A binder for this site must cover exposed hydrophobic side chains while accommodating the charged and polar groups around them. The target, an HPt domain-containing protein from an unclassified Shewanella, presents leucines bordered by acidic residues, next to a helical surface of histidines, serines and glycine. All structures and binding outcomes here are computed predictions, with no assay behind them.

Target sequence: MINITALSDMFDGDTECVKELLGLYLECNADAATTIEAHYSTQDTEALFHVFHTLSGSLSNLCEEDAVPLIREAEGISKKGEMPSRQQIDVIQQHLSKIAEQVSLSV

Starting binder sequence: MRSFLPSLMQRLFELFSEVTYAFDDEDFDEDDEEIYEEVVKFLDEYEDEIQELYEELKREGNSPGLRIFRVFMERVGEFIFKVEEQ

Folding the sequences together gives this model.
């Protein structure tokens, strides 16, 4: 889950900046879970690495603390040319669903 | 030109996200170089559009958008500087 309080503090309590930034996250990452599934299905570790790298960066910048460590772990596996486990993918996709719901309610 | 691109702010957010971890790792690697080439190519290709976005944000008095734009450009600029010092 995104730590909204920490994110707001980074912007000196500017809630309009926070809302706009969350909106950009949602617009850019609406299809992230689907994209991950597609790349997993084709065993495309290079594409998985790229998606996880950008996604973990996006969420880290938004003060997300629960999914980021899991995404970075899967990123490291993908960077080696290996496939993350099905369970790792499932957990990441579950977190992304909850984050998308959180962001949608906050914008 | 603009009508067939994603929002330029969205593209800048994506670059901002891609370069985030370059500052956490002490080691420059092949992935950082590939990202650098992508970033420089994008900034060169869309230089005029980025300048126009900046001027439009100022003209509209859009403080949240302008603040976010500056955060994105500063992060990307710091990444470029870091890579070019390698």
């Amino acid at each position: 889950m995104i730590n909204i309080t920490a994110l707001s503090d980074m912007f000196d309590g500017d809630t309009e900046c926070v809302k706009e930034l969350l909106g950009l996250y949602l617009e850019c990452n609406a299809d992230a879970a689907t994209t991950i599934e597609a790349h997993y299905s084709t065993q495309d570790t290079e594409a998985l690495f790229h998606v996880f790298h950008t996604l973990s960066g996006s969420l880290s910048n938004l003060c997300e603390e629960d999914a980021v460590p899991l995404i970075r772990e899967a990123e490291g596996i993908s960077k080696k040319g290996e496939m993350p486990s099905r369970q790792q993918i499932d957990v990441i996709q579950q977190h992304l669903s909850k984050i998308a719901e959180q962001v949608s309610l906050s914008v | 030109m603009r009508s067939f691109l994603p929002s330029l702010m969205q593209r800048l957010f994506e670059l901002f996200s891609e370069v985030t971890y370059a500052f956490d790792d002490e080691d420059f690697d092949e992935d950082d170089e590939e990202i650098y080439e992508e970033v420089v190519k994008f900034l060169d290709e869309y230089e005029d559009e980025i300048q126009e976005l900046y001027e439009e944000l100022k003209r509209e008095g859009n403080s949240p958008g302008l603040r976010i734009f500056r955060v994105f450009m500063e992060r990307v600029g710091e990444f470029i500087f870091k890579v070019e010092e390698q």

The binder is an 86-residue miniprotein. Its helix 1 sets Phe13 against the target's Leu21, Leu24 and Tyr25, helix 2 reaches target Phe49 and His53, and helix 3 lies over target Cys17 and Glu20. Edits always refer to the binder, and each variant is compared with the baseline, the best design so far.

The first variant combines Q10N and E18Q in helix 1 with D31N in helix 2, and is predicted to strengthen binding. Asn10 keeps the hydrogen bond to target Glu27. Gln18 trades a hydrogen bond to target His50 for contact with Thr54, and Asn31 gives up a salt bridge to target Lys79. Removing negative charge may suit this acidic target, though no edit is tested alone. All three enter the baseline.

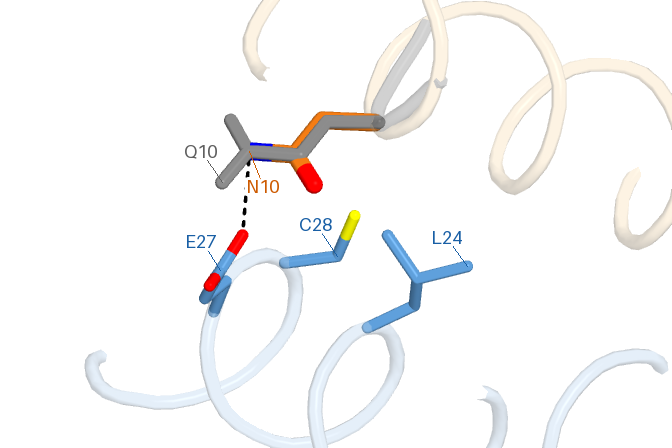
Q10N is shown near target Leu24, Glu27 and Cys28, with the old side chain gray, the new one orange and target residues blue. Dashes in these pictures mark polar contacts in a single prediction; a bond that most other predictions lack is treated as absent in the text.

N31T with R67E, in helix 3, leaves predicted affinity about the same. Thr31 still rests on target Phe49. Glu67 stays against target Phe11 and Cys17 but loses arginine's hydrogen bond to the Phe11 backbone and its salt bridges to Asp12 and Asp14. The contacts do not explain why this charge reversal is tolerated. Neither edit is kept.

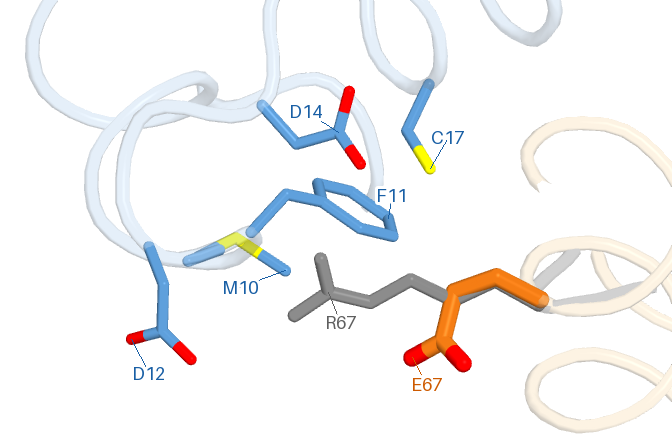
R67E is shown with target Phe11, Asp12, Asp14 and Cys17.

Together, F16W, N31Y and I68V are expected to enhance affinity. In helix 1, the larger Trp16 retains contact with target Asn61 and reaches Leu21. Tyr31 extends from target Phe49 to His50 and His53, hydrogen bonding to His50, while the smaller Val68 in helix 3 lets go of target Cys17. Broader aromatic packing may outweigh the hydrogen bonds lost elsewhere to target Ser58 and Ser60. This becomes the baseline.

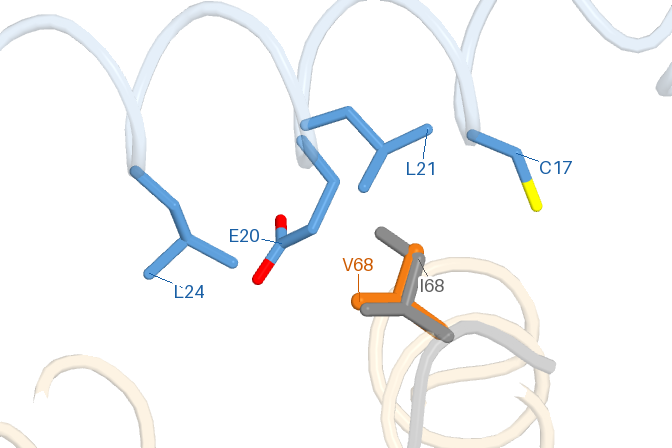
I68V is shown with target Cys17, Glu20, Leu21 and Leu24.

E14I, S17Q and P64N bring a large predicted loss. In the baseline, binder Glu14 touches target Cys28, binder Ser17 fits against target Thr54 and Ser58, and binder Pro64 meets target Glu16. The variant cannot be placed reliably on the target, so its contacts are unknown. Crowding by glutamine at position 17 is one possible cause. The edits are discarded.

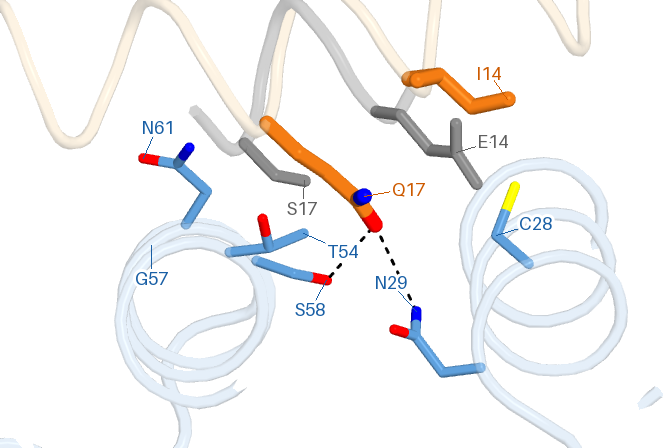
S17Q and E14I are shown with target Cys28, Thr54, Gly57 and Ser58.

With Q18K, Y31H and P64A, predicted binding holds level. Lys18 preserves glutamine's contacts, and His31 hydrogen bonds to target His53 instead of His50. Ala64, in helix 3, adds target Cys17 to the existing contact with Glu16. These look like roughly even exchanges, and the baseline stays.

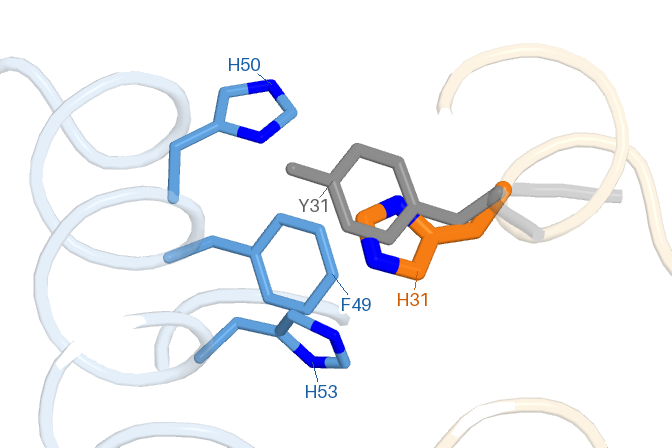
Y31H is shown with target Phe49, His50 and His53.

The pair N10F and V71A is predicted to weaken binding. Phe10 gains contact with target Leu24 but cannot form asparagine's hydrogen bond to Glu27. Ala71 in helix 3 settles against target Phe11, while binder Tyr21 loses packing with target Ser56 and Gly57. A nonpolar ring beside a carboxylate may be unfavorable, but the two edits cannot be separated. Both are dropped.

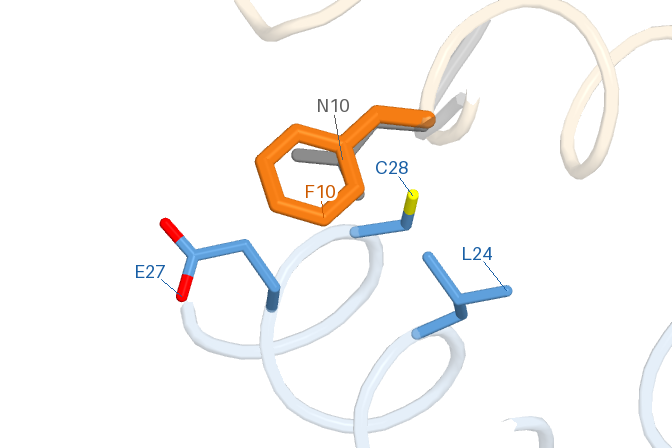
N10F is shown with target Leu24, Glu27 and Cys28.

S17N, Y31T and V68I are expected to reduce affinity. Asn17 shifts from target Thr54 toward Gly57 and hydrogen bonds to Asn61, while binder Phe13 leaves target Ser58. Thr31 touches only target Phe49, and Ile68 regains target Cys17. Extra bulk at position 17 may disturb the seating of helix 1 despite the new hydrogen bond. The baseline is retained.

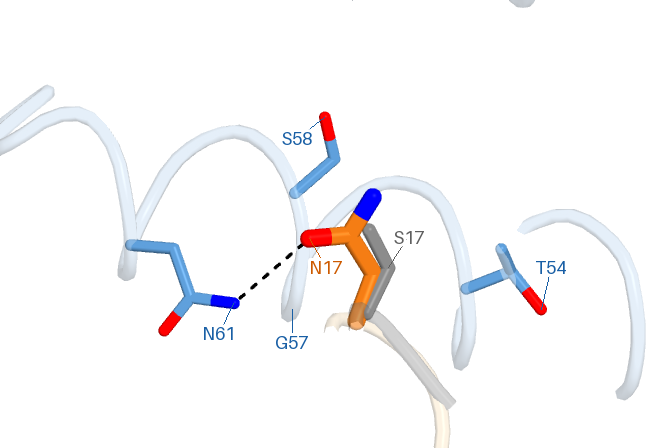
S17N is shown with target Thr54, Gly57, Ser58 and Asn61.

Combining N10K, Y21G and E47R makes little difference to predicted affinity. Lys10 remains beside target Glu27 without the hydrogen bond, and position 47 in helix 2 stays off the interface. Gly21 forfeits all of tyrosine's contacts with target Ser56, Gly57, Ser60 and Arg72. A new salt bridge from binder Asp24 to that arginine may compensate. Nothing is carried forward.

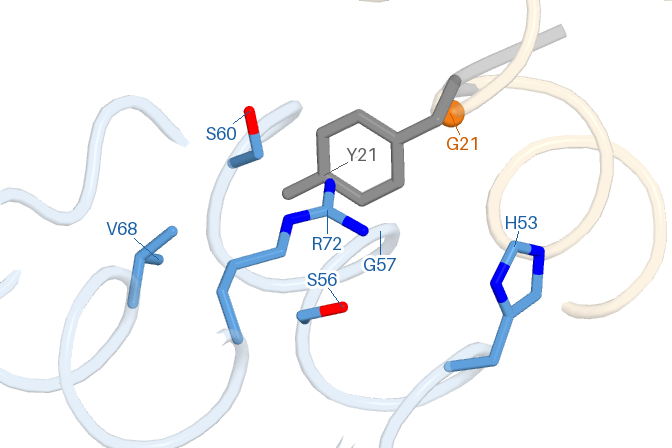
Y21G is shown with target Ser56, Gly57, Ser60 and Arg72.

A variant carrying M9L and Y31E is predicted to bind much like the baseline. Leu9 in helix 1 covers target Leu24 as methionine does, a conservative hydrophobic swap. Glu31 keeps target Phe49 but loses both histidines, which suggests that tyrosine's wider contacts are dispensable. The variant is set aside.

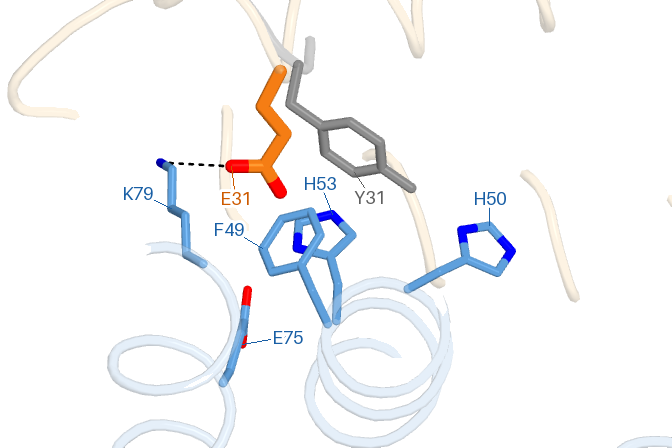
Y31E is shown with target Phe49, His50 and His53.

P6R and P64A yield a predicted gain. Pro6 in helix 1 has no lasting contact, whereas Arg6 forms salt bridges with target Glu20 and Glu27 and lies across Leu24. Binder Ala64 and Val68 both pick up target Cys17. Since P64A also appears in an earlier neutral variant, arginine is the likelier contributor, plausibly because its charged tip and aliphatic stem match this mixed surface. Both edits join the baseline.

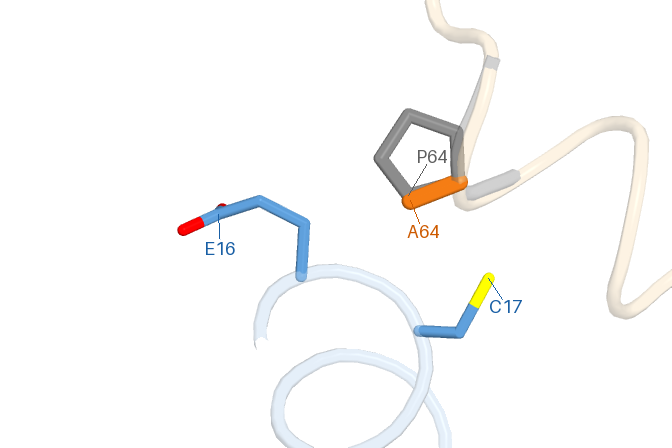
P64A is shown with target Glu16 and Cys17.

After R6K, E34I and A64G, expected affinity is essentially unchanged. Lys6 keeps only the salt bridge to target Glu27, hinting that a positive charge here may be enough. Ile34 in helix 2 loses a glancing contact with target His50, and Gly64 merely grazes the target's Glu16 and Cys17. None is adopted.

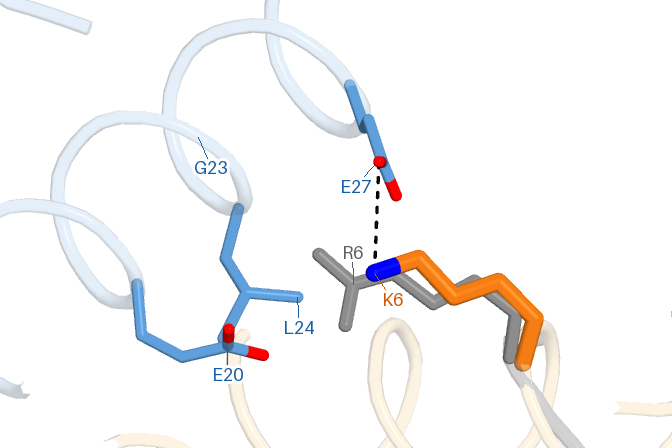
R6K is shown with target Glu20, Leu24 and Glu27.

E14D, Y21H and E34D produce no clear predicted change. Asp14 still meets target Cys28, while Asp34 falls short of target His50. His21 replaces tyrosine's packing with contact to target His53 and hydrogen bonds to its backbone, Ser56 and Arg72. One polar ring apparently substitutes for another, and the baseline stands.

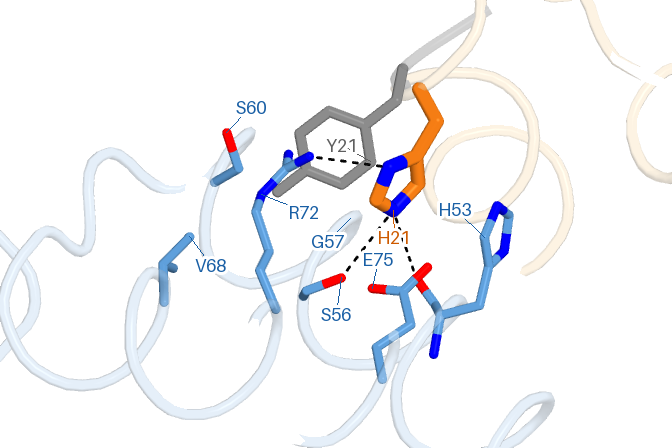
Y21H is shown with target His53, Ser56 and Arg72.

For Y21G, Y31H and V71M, the prediction is similar affinity. Gly21 again sheds the ring's contacts, and His31 again moves its hydrogen bond to target His53. Where Val71 only brushes target Phe11, the longer Met71 lies against it and Leu21, perhaps offsetting the losses. These edits are not retained.

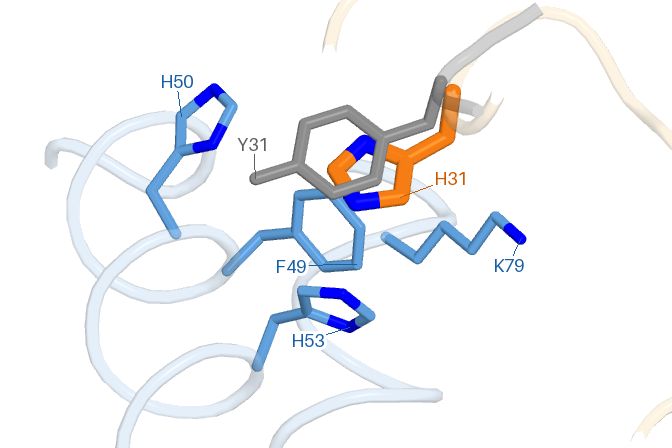
Y31H is shown with target Phe49, His50, His53 and Lys79.

M9F, E14K and Y21S are predicted to leave binding about where it is. Phe9 and Lys14 keep their respective target partners, Leu24 and Cys28, despite changes in shape and charge. Ser21 hardly reaches the target, further evidence that this position can do without a ring. The baseline continues.

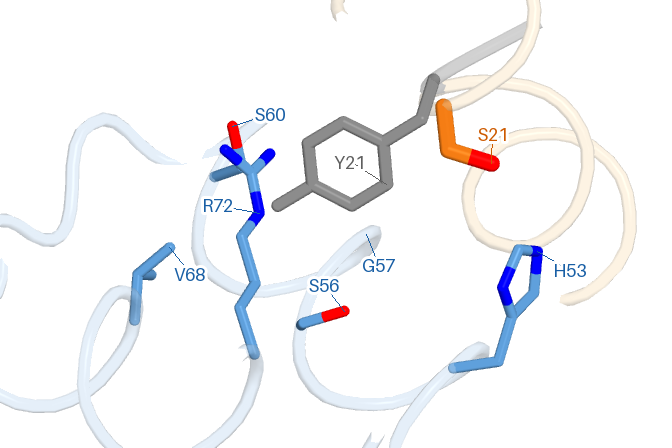
Y21S is shown with target His53, Ser56, Gly57 and Arg72.

D29N, A64S and F72L give neither a predicted gain nor a clear loss. Asn29, in a loop, loses the salt bridge to target Lys79, and Ser64 keeps alanine's contacts. Leu72 in helix 3 withdraws from target Leu21 and mostly from Leu24, although binder Phe13 regains Leu21 and may compensate. No edit is kept.

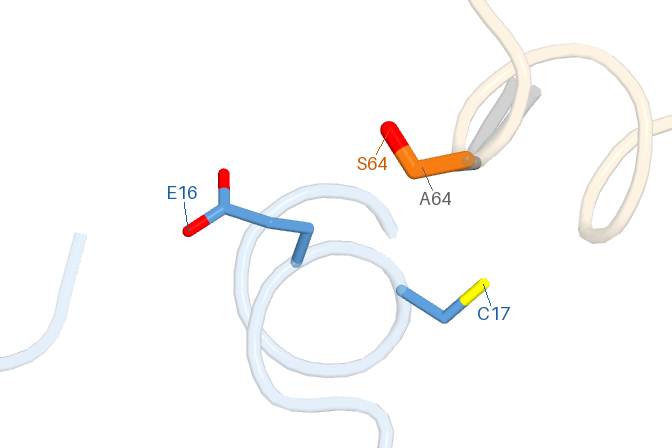
A64S is shown with target Glu16 and Cys17.

The combination of E14Q, E34Q and G65Y is expected to reduce affinity. Both glutamines preserve the glutamates' contacts, while Tyr65 in helix 3 presses on target Glu20, which glycine only skims. Binder Thr20 and Tyr21 lose hydrogen bonds to the target backbone, though polar contacts form with target Ser60 and Arg72. Neutral variants lose those backbone bonds too, so bulk at position 65 is a plausible but unproven cause. The edits are rejected.

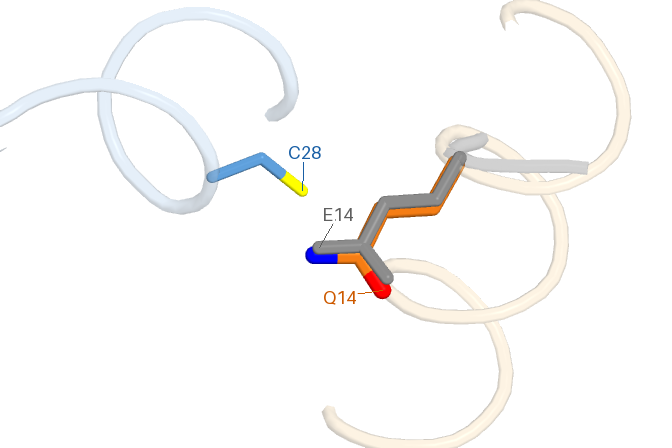
E14Q is shown with target Cys28.

The best design overall carries P6R, Q10N, F16W, E18Q, D31Y, P64A and I68V, and is predicted to bind far more strongly than the start.

Final binder sequence: MRSFLRSLMNRLFELWSQVTYAFDDEDFDEYDEEIYEEVVKFLDEYEDEIQELYEELKREGNSAGLRVFRVFMERVGEFIFKVEEQ

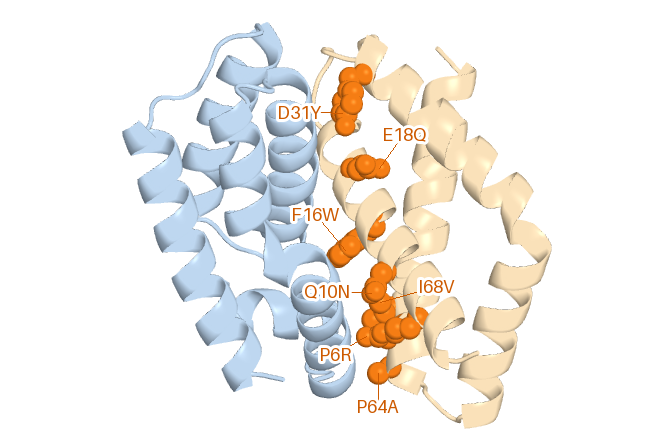
The final complex is shown with the target pale blue, the binder pale orange and side chains that differ from the start as orange spheres.

The predictions favor a binder that covers the target's Leu21 and Leu24 with hydrophobic side chains, here Met9, Phe13, Trp16, Val68 and Phe72, and complements the acidic rim. On the binder, that means a positive residue at position 6, a polar one at 10, and glutamine or lysine at 18. Small Ser17 fits close to target Ser58, and Thr20 hydrogen bonds to target Asn61. Binder positions 21, 31 and 67 make extensive contacts yet tolerate substitution, while 64 accepts alanine, serine or glycine.

The predictions argue against enlarging binder Ser17 or Gly65, and against pairing phenylalanine at 10 with alanine at 71. Because every variant combines edits, each preference for a single position remains an inference.